Mutations in a minibinder against a bacterial DUF3996 domain-containing protein

The target is a bacterial DUF3996 domain-containing protein.

Target sequence: MKKTIAVVMLALGVSLAQANGPVKEGGDFGLGLIAGEPTGISWKLWSGKERAWDGAVAWSFIDEGYLRLHADYLWHDFQLIEVERGQLPVYFGIGGTLWSGQRAHYEKHFNLGVRGVVGLEYIFPQAPVDIFLELAPTVGLVPETGFDVQGGIGLRFFF

Starting binder sequence: DRRRDLEEAIAEGEFLLRLADLLFRFVQESGFFPPEIRELFGAFYRFFRRGLSRWIRRKRRELEQ

All structures and binding effects described here are predicted by computation, and none is measured.

Step 1. The binder receives p.Ser53Arg and p.Lys59Tyr in helix 2. Ser53 has no stable contact, while Lys59 forms a salt bridge with target Glu25. Predicted affinity decreases sharply, and the starting design remains the baseline, the design to which mutations are added until a variant outperforms it. No reliable binding mode emerges, possibly because tyrosine cannot replace the charge pair.

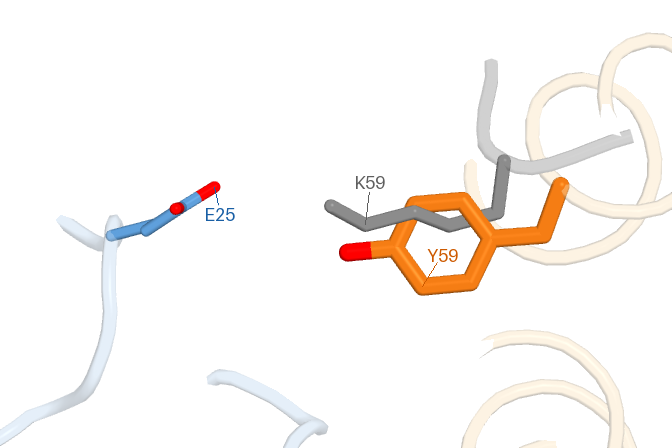
Binder p.Lys59Tyr with target Glu25, showing the old side chain in gray, the new in orange and the target in blue. Only one of the repeated predictions is pictured each time, with dashes for its possible hydrogen bonds; the text counts only contacts that most of the models share.

Step 2. Mutation p.Phe44Trp enlarges a helix 2 ring resting on target Gly32, Leu33 and Leu155. It is predicted to be severely damaging. The binder has no dependable placement, suggesting that the fused rings do not fit this strand surface.

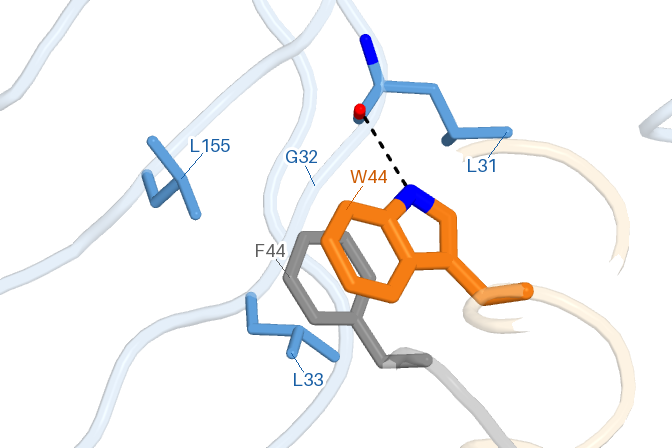
Binder p.Phe44Trp with target Leu31, Gly32, Leu33 and Leu155.

Step 3. In helix 2, p.Phe41Ile and p.Phe47Tyr replace rings that touch target Leu33 and target Leu31, Phe157 and Phe159, respectively. A large predicted loss follows. Ile41 retains Leu33, but Tyr47 keeps only Phe159 and binder Leu40 leaves Leu33, so thinner hydrophobic packing may be responsible.

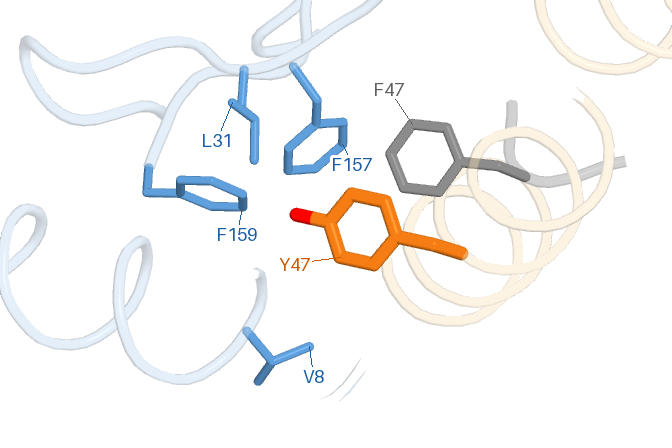
Binder p.Phe47Tyr with target Leu31, Phe157 and Phe159.

Step 4. Mutation p.Phe44Leu removes the ring over target Gly32, Leu33 and Leu155, while p.Gly51Trp adds bulk where helix 2 grazes target Phe157. Predicted affinity falls steeply. Leu44 meets target Leu33 and Ile41, and Trp51 reaches target Pro128, Phe157 and Phe159. Binder Leu40 and Phe47 lose earlier partners, suggesting that the added contacts come with disturbed packing nearby.

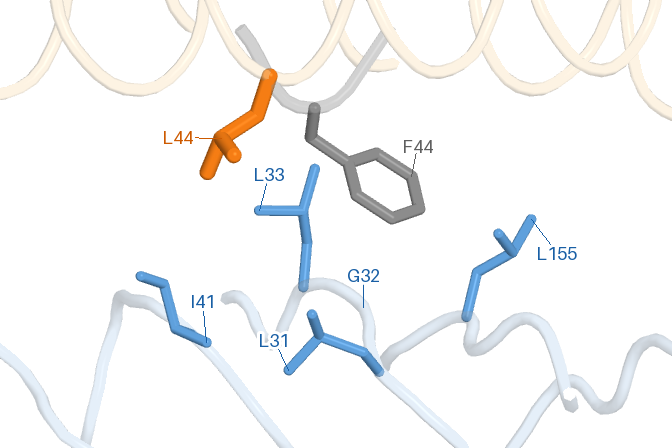
Binder p.Phe44Leu with target Gly32, Leu33, Ile41 and Leu155.

Step 5. This step combines p.Glu12Lys and p.Leu40Tyr. Glu12 in helix 1 lies along the target's Phe124–Ala127 loop, hydrogen bonding to the backbone of Gln126 and Ala127; Leu40 in helix 2 touches target Leu33 and Gly40. The pair is predicted to be highly damaging. No clear complex forms, perhaps because lysine cannot accept hydrogen bonds as glutamate does.

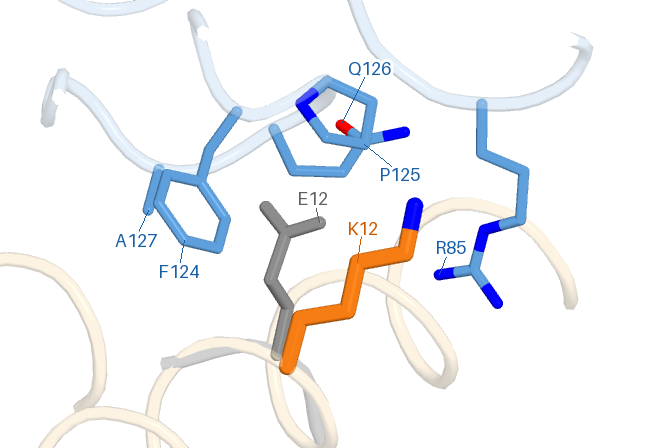
Binder p.Glu12Lys with target Arg85 and Phe124–Ala127.

Step 6. Mutation p.Leu16Arg alters a helix 1 residue seated against target Phe124 and Val129. The predicted loss is large. The binding mode becomes uncertain, probably because these nonpolar partners cannot compensate for burying a charge.

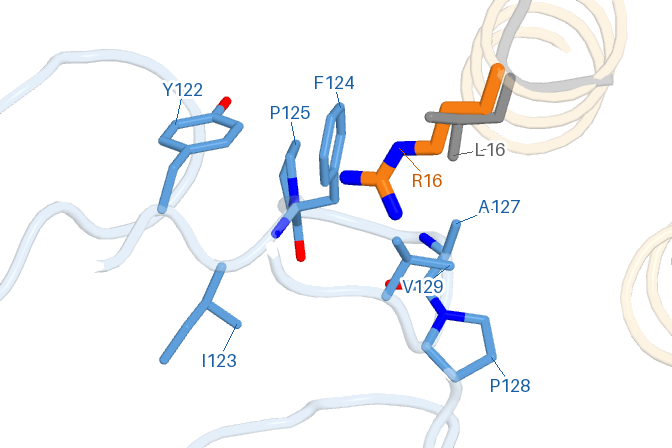
Binder p.Leu16Arg with target Phe124, Val129 and nearby residues.

Step 7. Mutation p.Leu16Pro changes the same leucine, and p.Phe48Val shrinks a helix 2 ring on target Val129, Leu155 and Phe157. Predicted affinity decreases greatly. Pro16 keeps its partners, but Val48 only brushes the target and the binder shifts. Both lost ring packing and helix distortion by proline are plausible causes.

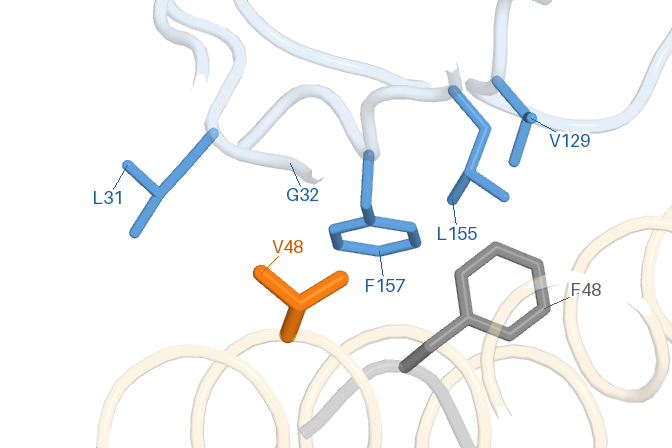
Binder p.Phe48Val with target Val129, Leu155 and Phe157.

Step 8. Here p.Glu12Val removes the carboxylate at target Gln126 and Ala127, and p.Phe44Tyr adds a hydroxyl to the ring on target Gly32, Leu33 and Leu155. Together they bring a large predicted loss. No trustworthy placement results; valine's inability to form side-chain hydrogen bonds may matter, though this pair alone cannot assign the cause.

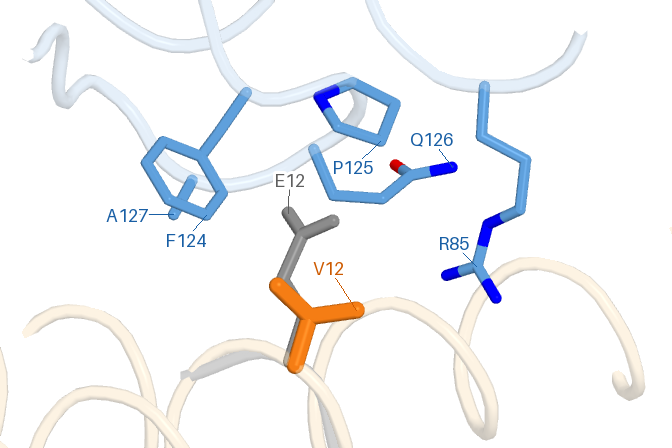
Binder p.Glu12Val with target Arg85 and Phe124–Ala127.

Step 9. Mutation p.Trp55Asp replaces a helix 2 ring covering target Glu25, Gln126, Ala127 and Pro128. It is predicted to be strongly damaging. The complex is poorly defined, likely because aspartate offers little packing surface and repels Glu25.

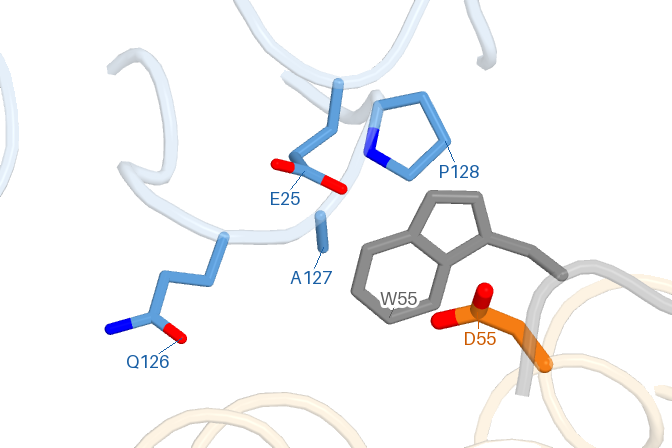
Binder p.Trp55Asp with target Glu25 and Gln126–Pro128.

Step 10. Mutations p.Glu12Lys and p.Leu16Glu change the helix 1 contacts with the target's Phe124–Ala127 loop and Val129. Predicted affinity drops far below the baseline. No convincing binding mode remains, consistent with lost backbone bonds and a charge against nonpolar side chains.

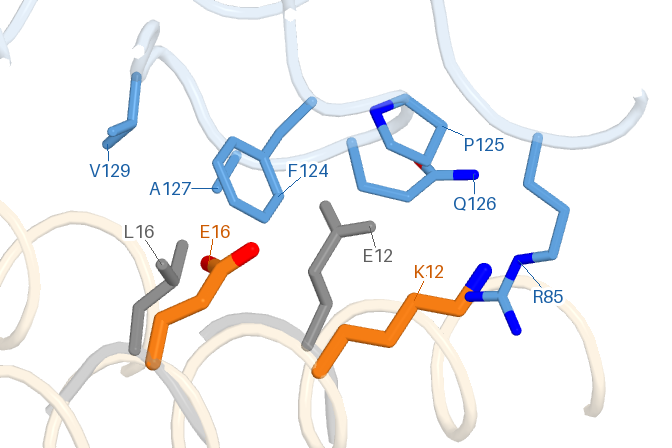
Binder p.Glu12Lys and p.Leu16Glu with target Phe124–Ala127 and Val129.

Step 11. Mutation p.Phe44Tyr is made alone, at the ring facing target Gly32, Leu33 and Leu155. It is predicted to be advantageous and joins the baseline. Tyr44 lies on target Leu31, Gly32 and Leu33 and hydrogen bonds to the backbone of target Leu31 and Phe157. The hydroxyl probably anchors the ring without tryptophan's bulk. This also implicates p.Glu12Val in the loss at step 8.

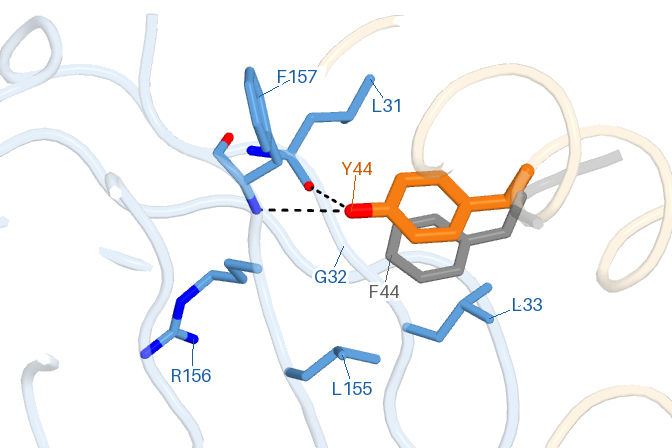
Binder p.Phe44Tyr with target Leu31–Leu33 and Leu155–Phe157.

Step 12. Mutation p.Phe33Met alters a binder loop residue touching target Phe61, and p.Leu52Phe enlarges a helix 2 residue on target Phe157. The result is a large predicted loss. Met33 moves to target Thr39 and Trp59, and Phe52 adds target Val129. The binder shifts and its Tyr44 loses the bond to target Leu31, which may explain the cost.

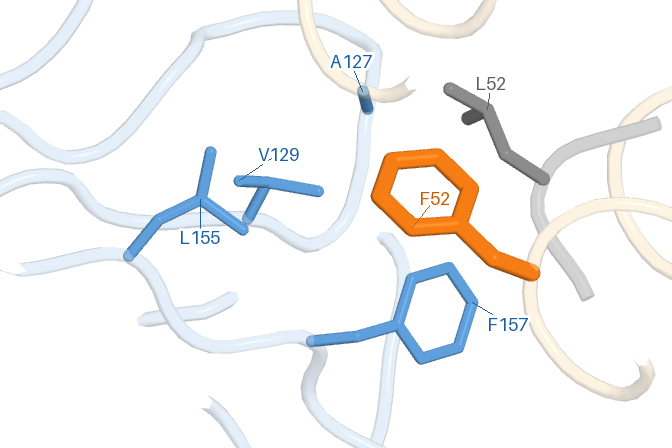
Binder p.Leu52Phe with target Val129, Leu155 and Phe157.

Step 13. This step pairs p.Glu12Pro with p.Phe47Tyr. In this baseline, Glu12 supplements its loop bonds with a salt bridge to target Arg85, and Phe47 touches target Phe159. Predicted affinity decreases sharply. The binder cannot be placed reliably, plausibly because proline removes those polar interactions and strains helix 1.

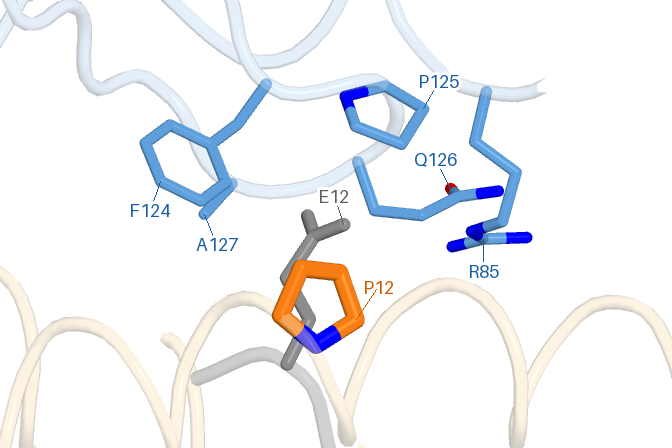
Binder p.Glu12Pro with target Arg85 and Phe124–Ala127.

Step 14. Mutation p.Ala9Glu changes a helix 1 residue against target Gln126, while p.Phe41Met replaces the ring on target Leu33 and Thr39. The combination is predicted to be very damaging. With no well-defined complex, contacts cannot distinguish crowding at position 9 from loss of the ring.

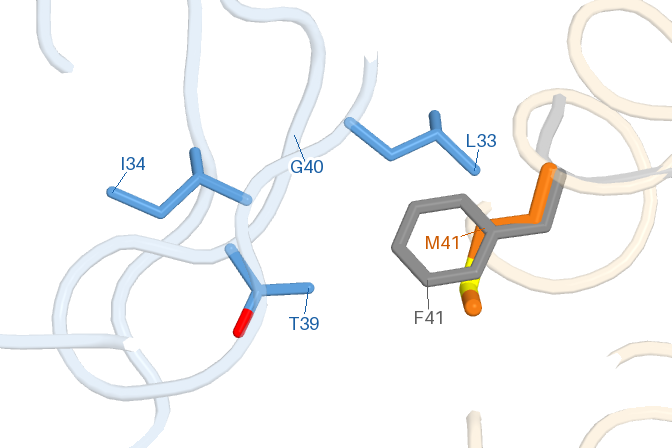
Binder p.Phe41Met with target Leu33, Ile34, Thr39 and Gly40.

Step 15. Mutation p.Glu8Gln neutralizes a helix 1 residue salt-bridged to target Arg85, and p.Trp55Phe trims the ring on target Glu25 and Gln126–Pro128. Predicted affinity increases, and both are carried forward. Gln8 hydrogen bonds to Arg85 and touches Gln126, Phe55 keeps the same partners, and binder Glu36 gains a hydrogen bond to target Ser60. A smaller ring appears sufficient, although neither mutation can be credited alone.

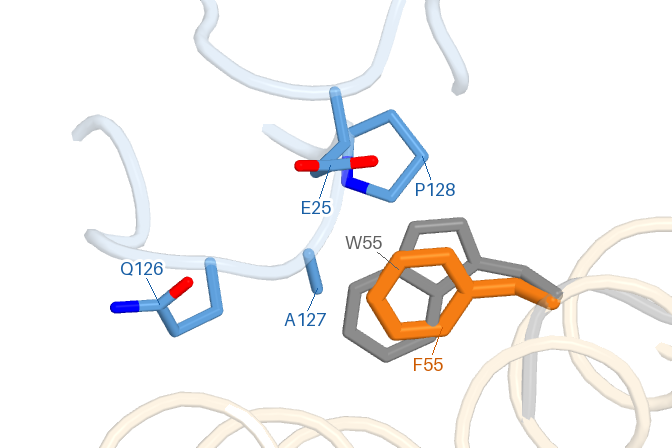
Binder p.Trp55Phe with target Glu25 and Gln126–Pro128.

Step 16. Mutations p.Phe41Leu and p.Tyr44Glu replace the ring on target Leu33 and Thr39 and the ring bonded to target Leu31 and Phe157. A large predicted loss results. Leu41 retains its partners, whereas Glu44 touches target Leu33 and Ile41 without the backbone bonds. A charge on this nonpolar surface is probably costly, and binder Glu36 also loses bonds to target Ser60 and Phe61.

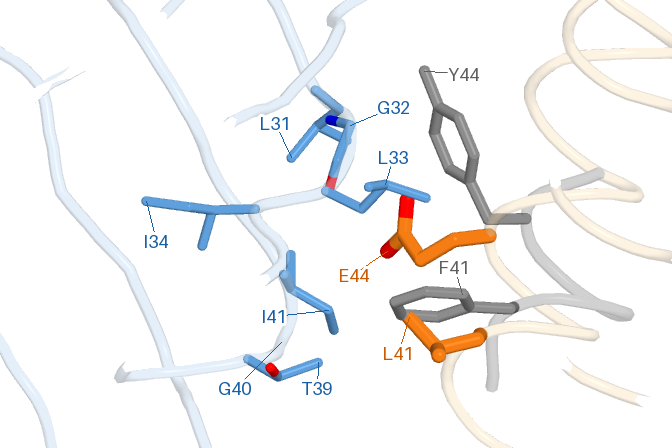
Binder p.Tyr44Glu and p.Phe41Leu with target Leu31, Leu33, Thr39 and Ile41.

Step 17. Here p.Phe48His alters the ring on target Val129, Leu155 and Phe157, and p.Phe55Tyr the ring on target Glu25 and Gln126–Pro128. Predicted affinity falls greatly. No credible binding mode is found; both rings become more polar, which may be especially unfavorable among the hydrophobic partners of position 48.

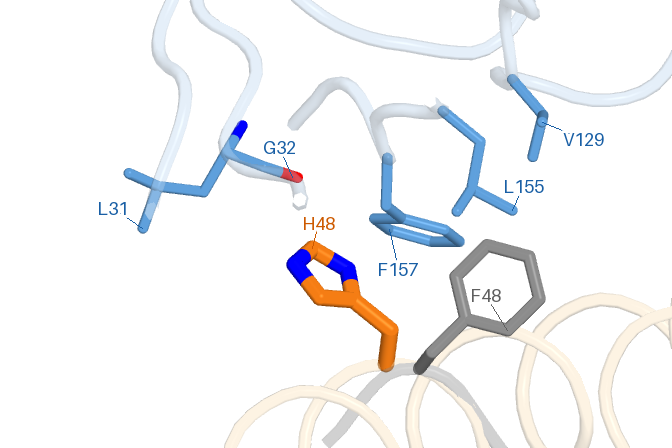
Binder p.Phe48His with target Val129, Leu155 and Phe157.

Step 18. In helix 2, p.Ile37Glu changes a residue on target Thr39, and p.Gly51Asn adds a side chain where glycine skims target Phe157. The pair gives a predicted gain and enters the baseline. Glu37 retains Thr39, and Asn51 rests on target Phe157 and Phe159, while binder Phe47 leaves Phe157. Asparagine may fill a space too small for tryptophan, but neither replacement is tested alone.

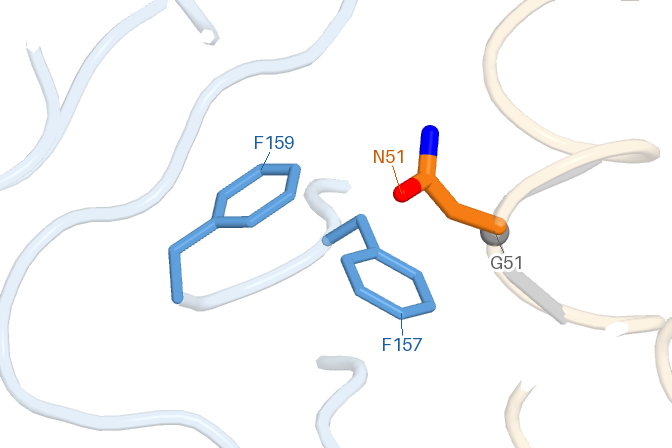
Binder p.Gly51Asn with target Phe157 and Phe159.

Step 19. Mutation p.Glu12Asp shortens the residue bonded to target Gln126 and Ala127, and p.Glu36Met replaces a helix 2 residue hydrogen bonded to target Ser60 and the backbone of Phe61 and Ile62. Predicted affinity decreases. Asp12 forms a salt bridge with target Arg85 and keeps the Gln126 bond but loses Ala127. Met36 touches target Trp59, Ser60 and Phe61 without hydrogen bonding. Lost bonds at either site may account for the decline.

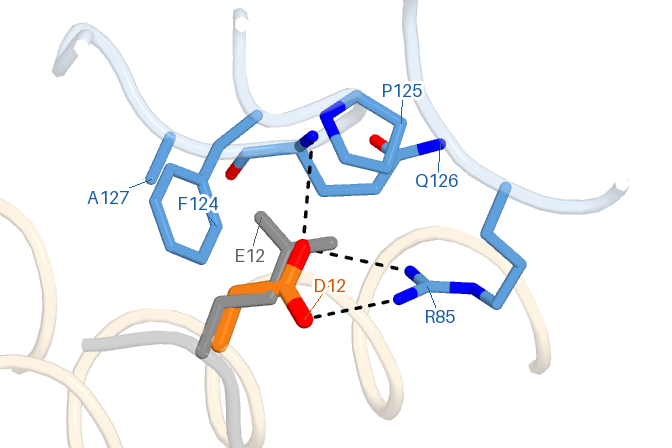
Binder p.Glu12Asp with target Arg85 and Phe124–Ala127.

The best design is that of step 18, which carries p.Glu8Gln, p.Ile37Glu, p.Phe44Tyr, p.Gly51Asn and p.Trp55Phe. It shows a large predicted gain over the start, and its interface is modelled with confidence.

Final binder sequence: DRRRDLEQAIAEGEFLLRLADLLFRFVQESGFFPPEERELFGAYYRFFRRNLSRFIRRKRRELEQ

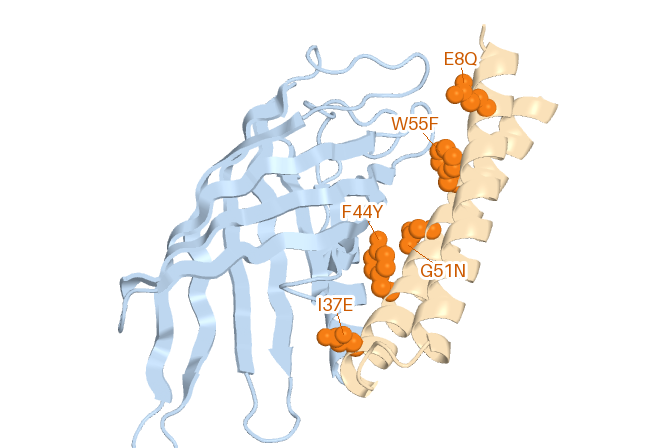
The final complex, with the target in pale blue, the binder in pale orange and side chains that differ from the start as orange spheres.

The predictions favor a hydrophobic binder face over the target's strands, particularly target Leu33, Val129, Leu155, Phe157 and Phe159. Binder Leu16, Leu40, Phe41, Phe47, Phe48 and Leu52 supply that face. Within it, binder position 44 favors tyrosine, which combines ring packing with bonds to the target backbone and is the only gain isolated to a single mutation.

At the target's loops, the predictions favor hydrogen bond acceptors with glutamate's reach at binder positions 12 and 36, an aromatic ring at 55, and positive residues at 58 and 59 beside target Glu25. Binder Gln8, Glu37, Asn51 and Phe55 are supported only in pairs. The clearest changes to avoid are arginine at 16, tryptophan at 44, aspartate at 55 and removal of the carboxylate at 12. Paired mutations also argue against proline in helix 1 and against smaller or more polar replacements for binder Phe48.